A helical lysine, flanked by a valine and a phenylalanine, was the most distinctive residue at this site on beta-lactamase from Campylobacter iguaniorum. The starting antibody Fv reached it with both chains, through a heavy-chain salt bridge and a light-chain backbone hydrogen bond. All structures and outcomes here came from a computer model of the interface, and none was measured in a laboratory.

Target sequence: MRKLVLFLFVALFLGCANNSQNLQKSSNLQTSKPRDIKLENLEKECFNGKKEACKELADSLQSKGEFEEAAKIYDYTCVKFQYIPACLSLAHLFETGKGVKQDLNVAKDIYTRACYSGDKQSCTKIR

Starting design: VH: EVKLEESGGGLVQPGGSMKLSCAASGFSKSSPQTDWVRQSPEKGLEWVAEIEKLRNSVAIHYAESVKGRFTVSRDDSKSSVYLQMNSLRAEDTGIYYCSGEYIRYWGQGTLVTVSA VL: QVVLTQSPGIMSASPGEKVTITCSASSSVFYMYWFQQKPGTSPKLWIYSAIILASGVPARFRGSGSGTSYSLTISRMEAEDAATYYCQQTNWSGTTFGGGTKLEIK

Here is the predicted structure of the unmutated complex.
């Protein structure tokens, strides 16, 4: 489980060069970014073992357009807690190529395991 | 391309200390996690510890058998992870592997022998 | 902590024989991983996500299972398949391995 997701992380994050071209424009914005106390608190709760805080942290990062970091947190949450909602969020990022290189086979694998674990909605995605 | 190399093993008396190193080489990647796994004839493969860095946080976990005696640390400037082993016991004897990319890549192992 | 129990601990198979190795978990596991280790070498990832063969693994290998019951099957044993096989899982409290199954060629 962890090995698969890390391997796919490493391979797929090599495609972040396309996002680096977009980040050239955002590098000028770094100089004034304030601390986000909500994210810091979620991060503390997540690393203290609260799986829902982990997913909320990743969801918040995603809503801010930080898809690569969101994918890393979804992966951590999926691996460490076997938390199906985080696994499904990660699969969606692979389906859409946001924050990771698009890979429909990875997404299908995640949906397959979620289906076998009892998530019936995922079963409709593996046909 | 990524190569892991353990070092620092050897013979040590019960109650002694030893520090293992895991050096990564090859094309640089920000690997978020490293695991220590040991192997002995009696116990087979046994996970020892992990260290993971995500965002501004570091998560460290230990097997119950080593908690309080072993400490994991990392030095990103040297692409290295360390396992400080204190209060060593005979049952700590084994080959110690580091593994990267969530246990996909394994080093060659370094032998630790705890014997009077 | 999830305890992984492998069966059998040791077995022999003739070339062409079907081999099945099992891994039982003390509680439900989302992903099960399998490793192959030959003497004098480090373990190699063999099967991930319970059913997916790692790169370079022969098609005669198959992983199956869900929940607490998993297996690794070799449809036709070959001499090069002689090795020790380990199952592995990870959760919040860490990673655990099965005790291993030593597979020998007759």
């Amino acid at each position: 489980m962890r090995k698969l997701v890390l391997f796919l992380f490493v391979a797929l994050f090599l495609g972040c060069a396309n996002n680096s071209q977009n980040l050239q424009k955002s590098s000028n914005l770094q100089t004034s970014k304030p601390r986000d106390i909500k994210l810091e608190n979620l991060e503390k709760e997540c690393f203290n073992g609260k799986k829902e805080a982990c997913k909320e942290l990743a969801d918040s990062l995603q809503s801010k357009g930080e898809f690569e970091e969101a994918a890393k947190i979804y992966d951590y949450t999926c691996v460490k807690f076997q938390y199906i909602p985080a696994c499904l969020s990660l699969a969606h990022l692979f389906e859409t190529g946001k924050g990771v290189k698009q890979d429909l086979n990875v997404a299908k694998d995640i949906y397959t395991r979620a289906c076998y674990s009892g998530d019936k909605q995922s079963c409709t995605k593996i046909r | 391309e990524v190569k892991l190399e353990e070092s620092g093993g050897g013979l040590v008396q019960p109650g002694g200390s030893m520090k293992l190193s895991c050096a990564a080489s090859g094309f640089s990647k920000s690997s978020p996690q490293t695991d220590w796994v040991r192997q002995s004839p009696e116990k087979g493969l046994e996970w020892v510890a992990e260290i993971e860095k995500l965002r501004n946080s570091v998560a460290i976990h230990y097997a119950e058998s080593v908690k309080g005696r072993f400490t994991v640390s990392r030095d990103d400037s040297k692409s290295s992870v360390y396992l400080q082993m204190n209060s060593l016991r005979a049952e700590d004897t084994g080959i110690y592997y580091c593994s990267g990319e969530y246990i996909r890549y394994w080093g060659q192992g370094t032998l630790v022998t705890v014997s009077a | 902590q999830v305890v992984l129990t492998q069966s059998p601990g040791i077995m022999s198979a003739s070339p062409g024989e079907k081999v099945t190795i099992t891994c039982s978990a003390s509680s439900s596991v989302f992903y099960m991983y399998w490793f192959q280790q030959k003497p004098g070498t480090s373990p190699k990832l063999w099967i991930y996500s319970a059913i997916i063969l790692a790169s370079g693994v022969p098609a005669r290998f198959r992983g199956s299972g869900s929940g607490t019951s998993y297996s690794l099957t070799i449809s036709r044993m070959e001499a090069e398949d002689a090795a020790t096989y380990y199952c592995q899982q990870t959760n919040w409290s860490g990673t655990t391995f099965g005790g291993g199954t030593k597979l020998e060629i007759k």

Numbering runs sequentially along each chain rather than by an antibody scheme. Binder residues are marked heavy-chain or light-chain; all others, such as that lysine, K80, belong to the target.

## Trial 1: heavy-chain L54→Y

Set against the starting design, the heavy-chain L54→Y variant was predicted to bind far better. In CDR-H2, leucine had rested against F47, K72, I73 and Y76. Tyrosine kept the first three, reached E43 and hydrogen-bonded to E69. As the pose shifted, heavy-chain E52 also gained a hydrogen bond to Y76. A ring tipped with a hydroxyl probably suited this hydrophobic patch with an acidic rim. The substitution was carried forward.

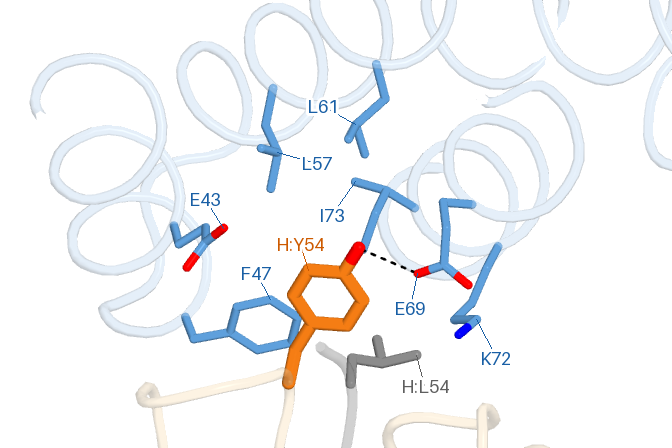
Heavy-chain L54→Y near E43, F47, E69, K72 and I73, with the old side chain gray, the new one orange and target residues blue. The close-ups each come from a single predicted structure, whose polar contacts are dashed; a bond that most other predictions lack is treated as absent in the text.

## Trial 2: heavy-chain P32→F and light-chain I52→L

The computed outcome of heavy-chain P32→F with light-chain I52→L was a gain in binding. The CDR-H1 proline had touched F47 and K72, and the CDR-L2 isoleucine D109, yet neither replacement made a lasting contact. The binder resettled, bringing heavy-chain R104 onto A11 and light-chain F30 onto I110. The benefit may have been indirect and could not be assigned to either substitution. Both were carried forward.

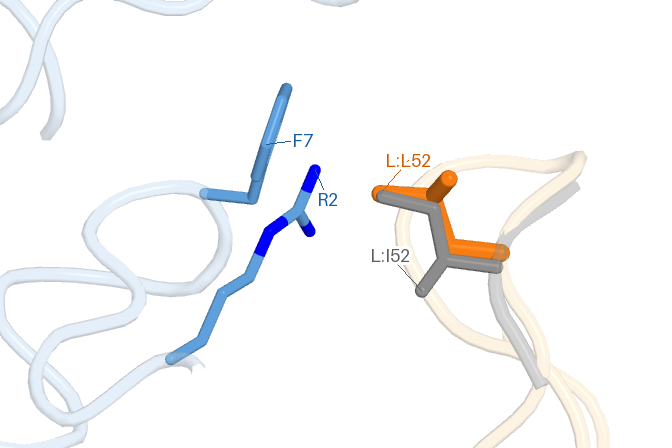
Light-chain I52→L near R2 and F7, with the old binder laid onto the new pose.

## Trial 3: heavy-chain S28→T

With heavy-chain S28→T, the binder was predicted to hold the target more loosely than the best design so far. The CDR-H1 serine had lain against S20, whereas threonine only grazed N18. Its extra methyl group may have fitted this small polar contact poorly. Serine was kept.

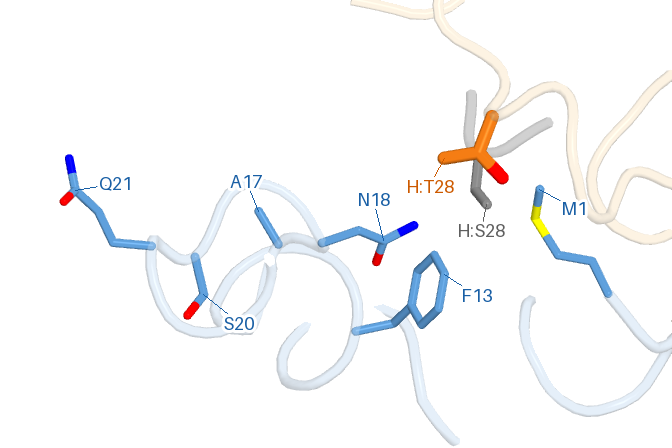
Heavy-chain S28→T near N18 and S20.

## Trial 4: heavy-chain R104→E and light-chain T90→Y

When heavy-chain R104→E and light-chain T90→Y were made together, predicted binding was comparable to that of the best design so far. In CDR-H3, arginine's contact with A11 gave way to a glutamate salt bridge with R2. In CDR-L3, tyrosine lay against V79 and K80, whereas threonine had touched F9. The new contacts apparently only made up for the old, and neither substitution was kept.

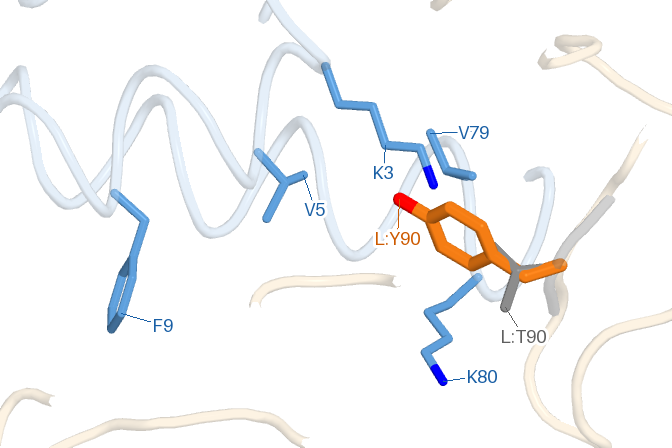
Light-chain T90→Y near F9, V79 and K80.

## Trial 5: light-chain F30→Y

The light-chain F30→Y variant's predicted affinity sank far below that of the best design so far. The CDR-L1 phenylalanine had nestled among C78, I84, C87, I110 and R113. Tyrosine stayed in this pocket and hydrogen-bonded to the backbone of I110 and A114, but the pose moved and light-chain W92 left F47. The largely nonpolar pocket probably could not take a hydroxyl without displacing the binder. Phenylalanine was kept.

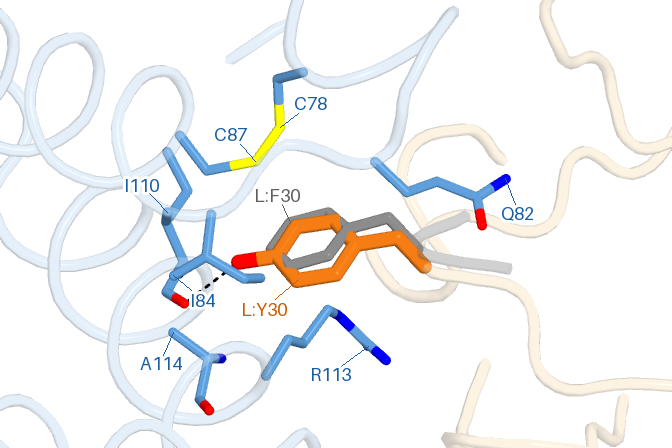
Light-chain F30→Y among C78, I84, C87, I110, R113 and A114.

## Trial 6: light-chain Y33→Q

In the light-chain Y33→Q variant, the modelled association was about as strong as in the best design so far. The CDR-L1 tyrosine had touched L8, while glutamine found no regular partner. That contact therefore seemed to contribute little. The substitution was not kept.

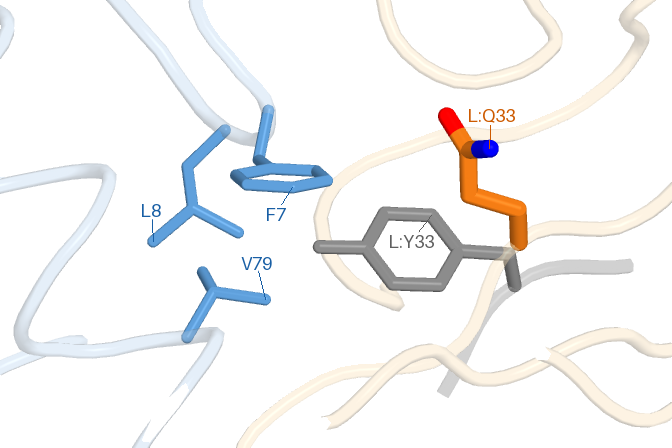
Light-chain Y33→Q near F7, L8 and V79.

## Trial 7: light-chain Y31→F

Compared with the best design so far, light-chain Y31→F was indistinguishable in predicted binding. The CDR-L1 tyrosine had contacted F7, V79 and R113; phenylalanine kept V79 and picked up C78. In the shifted pose, light-chain S49 gained a hydrogen bond to D109, while heavy-chain E52 lost its polar links to Y76 and K80. The hydroxyl appeared dispensable, but removing it brought no advantage, so tyrosine stayed.

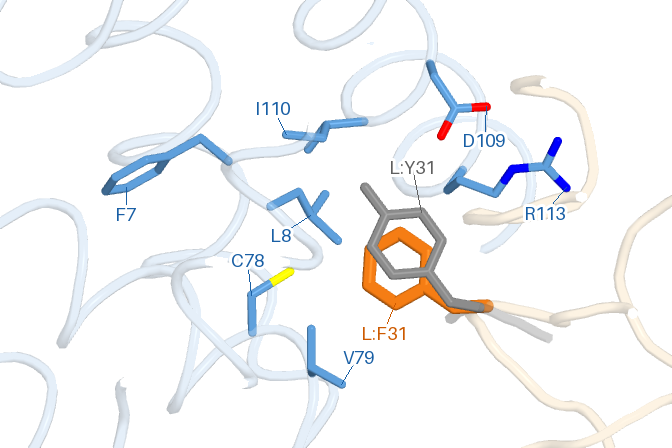
Light-chain Y31→F near F7, C78, V79 and R113.

## Trial 8: light-chain F30→Y and N91→G

The predicted result of light-chain F30→Y with N91→G was a large loss of binding. Tyrosine again hydrogen-bonded to the I110 backbone, this time losing the contact with C78. In CDR-L3, asparagine and glycine alike only brushed V79 and K80. The tyrosine alone had done similar harm, making it the likelier cause. Neither substitution was kept.

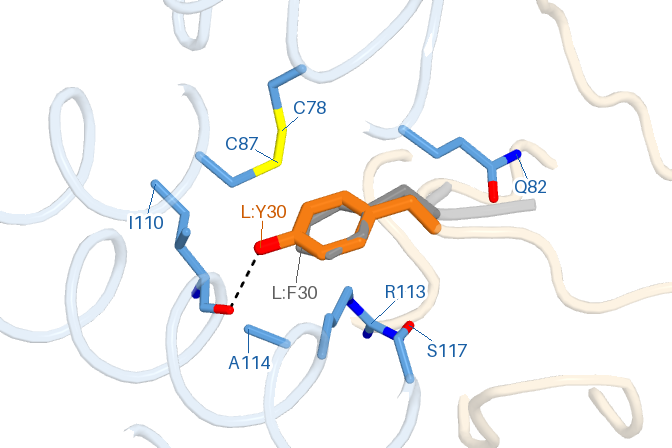
Light-chain F30→Y near C78, Q82, C87, I110 and R113.

## Trial 9: heavy-chain K29→R and Y105→S

Carrying heavy-chain K29→R and Y105→S, the binder was expected to grip less tightly than the best design so far. Neither lysine nor arginine at the CDR-H1 position engaged the target consistently. The CDR-H3 tyrosine had covered L14, and serine gave up that contact. Lost hydrophobic packing was a plausible cause, although the substitutions were not tested separately. Both were dropped.

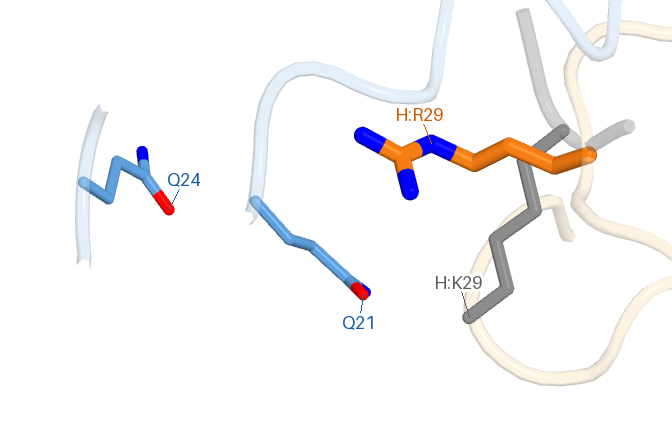
Heavy-chain K29→R near Q21 and Q24.

## Trial 10: heavy-chain S28→T and light-chain F30→Y

When heavy-chain S28→T was combined with light-chain F30→Y, predicted binding was far poorer than in the best design so far. Threonine lost serine's contact with S20, and tyrosine once more bonded to the I110 backbone from within the pocket. The salt bridge from heavy-chain R55 to E43 also disappeared. Each substitution had been unfavorable alone, and the pair was discarded.

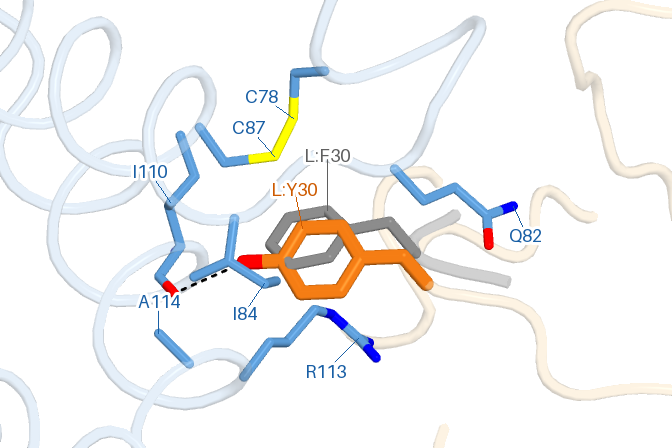
Light-chain F30→Y among C78, Q82, I84, C87, I110 and R113.

## Trial 11: light-chain F30→Y and W92→Y

With light-chain F30→Y and W92→Y, computed affinity fell well below that of the best design so far. The pocket tyrosine again reached the I110 backbone. In CDR-L3, tryptophan had spread across F47, N48, G49 and F81. Its replacement contacted G49, K80 and F81, kept the backbone bond to K80 and added hydrogen bonds to the F47 and G49 backbone. Since light-chain F30→Y alone caused a large predicted loss, the second substitution's effect remained unclear. Neither was kept.

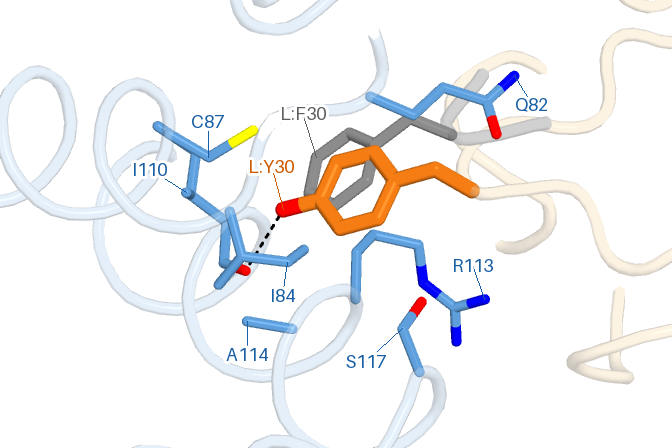
Light-chain F30→Y near I84, C87, I110, R113, A114 and S117.

## Trial 12: light-chain Y48→R

In the light-chain Y48→R variant, the predicted hold on the target was weaker than in the best design so far. This framework tyrosine had leaned on V5, whereas arginine made no persistent contact and the pose moved. A flexible, charged side chain was probably a poor partner for the target's hydrophobic N-terminal stretch. Tyrosine was kept.

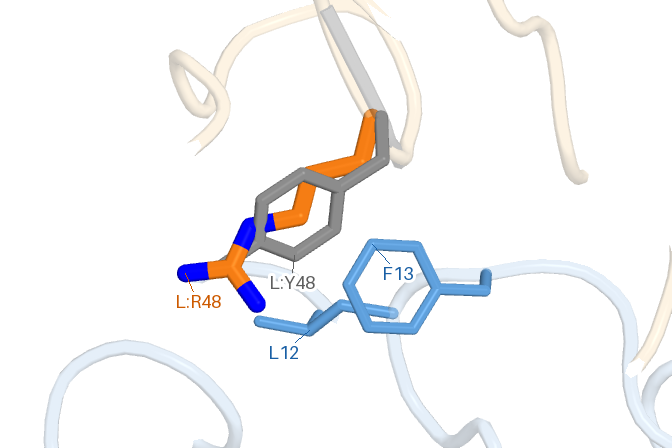
Light-chain Y48→R near L12 and F13, with the old binder laid onto the new pose.

## Trial 13: heavy-chain R104→N

Set beside the best design so far, heavy-chain R104→N showed no real difference in predicted binding. Arginine had touched A11, while the shorter asparagine merely skimmed L6. Neither the positive charge nor the A11 contact seemed necessary at this CDR-H3 position. The substitution was not kept.

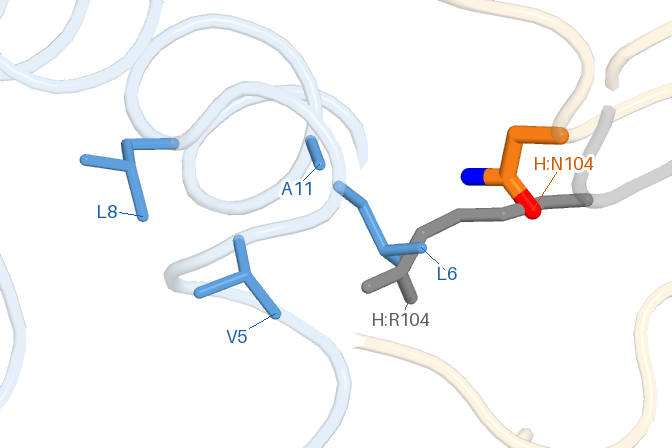
Heavy-chain R104→N near L6 and A11.

## Trial 14: heavy-chain E101→V

The modelled outcome of heavy-chain E101→V was a loss of binding. The CDR-H3 glutamate had lain against L14; valine met V10 instead, and in the altered pose light-chain F30 lost I110. Although valine looked suited to these nonpolar neighbors, its short, branched shape may have changed how the loop sat. Glutamate stayed.

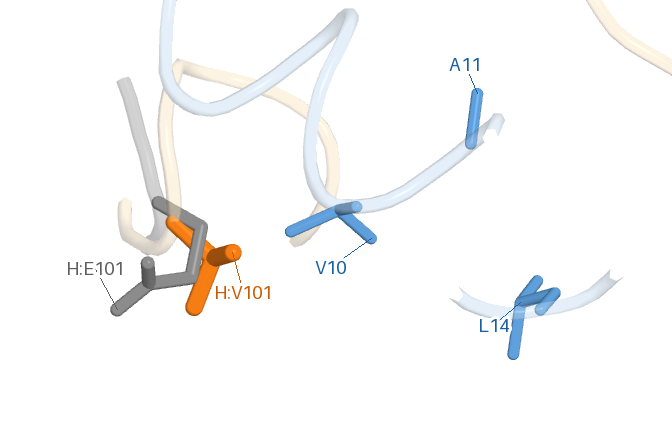
Heavy-chain E101→V near V10, A11 and L14.

## Trial 15: heavy-chain R55→K and R104→E

With heavy-chain R55→K and R104→E in place, the binder was predicted to bind much as before. In CDR-H2, lysine preserved arginine's salt bridge to E43 and added one to E69, consistent with either cation suiting this acidic rim. The CDR-H3 glutamate again exchanged A11 for a salt bridge with R2. Exposed ion pairs compete with water, which may explain the lack of gain. Neither substitution was kept.

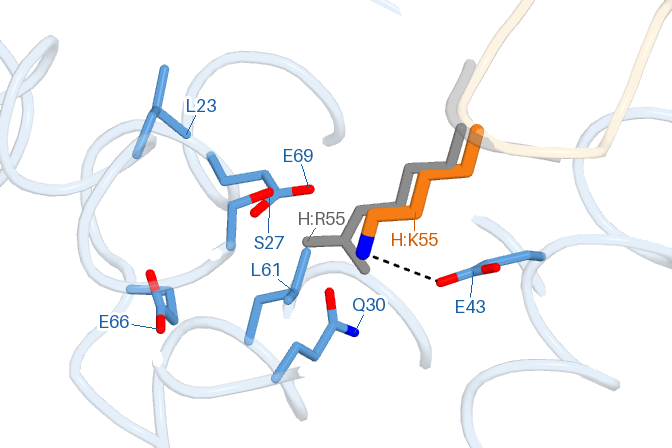
Heavy-chain R55→K near E43, E66 and E69.

## Trial 16: heavy-chain S31→V

When heavy-chain S31→V was made, predicted binding was poorer than in the best design so far. Neither side chain at this CDR-H1 position touched the target reliably, so direct contacts did not explain the result. The pose shifted, and heavy-chain Y54 lost its packing against E69. Serine was kept.

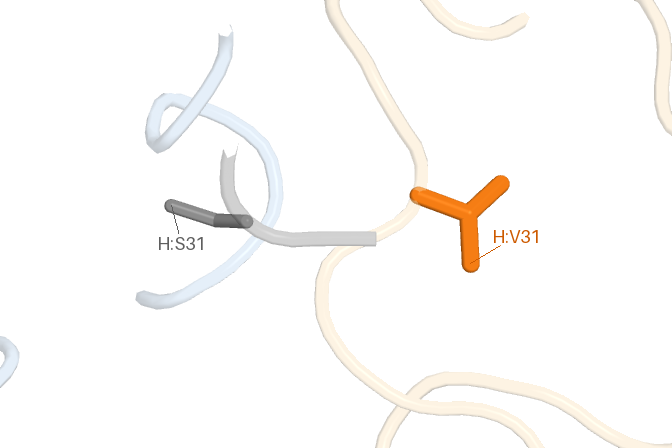
Heavy-chain S31→V, with the old binder laid onto the new pose and no target residue close enough to be drawn.

The best design overall came from trial 2 and carried heavy-chain L54→Y and P32→F with light-chain I52→L. It was predicted to bind far better than the starting design, and its interface was modelled with confidence.

Final design: VH: EVKLEESGGGLVQPGGSMKLSCAASGFSKSSFQTDWVRQSPEKGLEWVAEIEKYRNSVAIHYAESVKGRFTVSRDDSKSSVYLQMNSLRAEDTGIYYCSGEYIRYWGQGTLVTVSA VL: QVVLTQSPGIMSASPGEKVTITCSASSSVFYMYWFQQKPGTSPKLWIYSAILLASGVPARFRGSGSGTSYSLTISRMEAEDAATYYCQQTNWSGTTFGGGTKLEIK

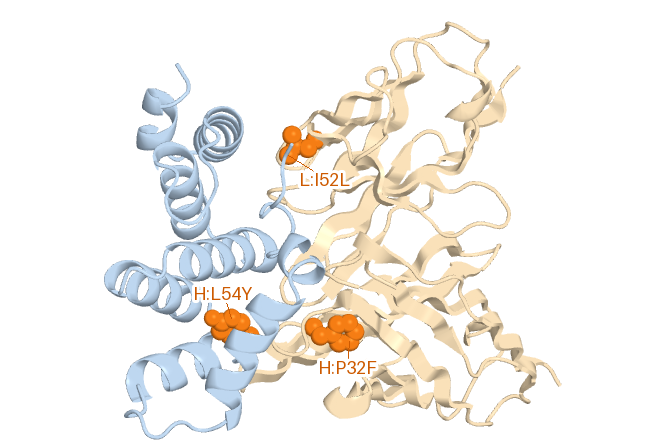
The whole final complex, with the target pale blue, the binder pale orange and side chains that differ from the start as orange spheres.

The predictions favored two aromatic anchors with different chemistry. Heavy-chain position 54 did best with tyrosine, its ring against F47 and I73 and its hydroxyl bonded to E69. Light-chain position 30 did best with phenylalanine in the pocket of C78, I84, C87, I110 and R113. Between them, the favored design held K80 with heavy-chain E50 and E52 and the backbone of light-chain W92, and offered E43 a positive charge at heavy-chain position 55.

Along the target's N-terminal region, the predictions supported keeping light-chain Y48 and heavy-chain S28 and E101, and less certainly heavy-chain Y105. Light-chain positions 31 and 33 and heavy-chain position 104 tolerated the changes tried. The substitution to avoid above all was tyrosine at light-chain position 30, which went with a large predicted loss every time despite its added hydrogen bonding. Replacing heavy-chain serines 28 and 31 with branched side chains was also disfavored, and extra salt bridges brought no predicted gain.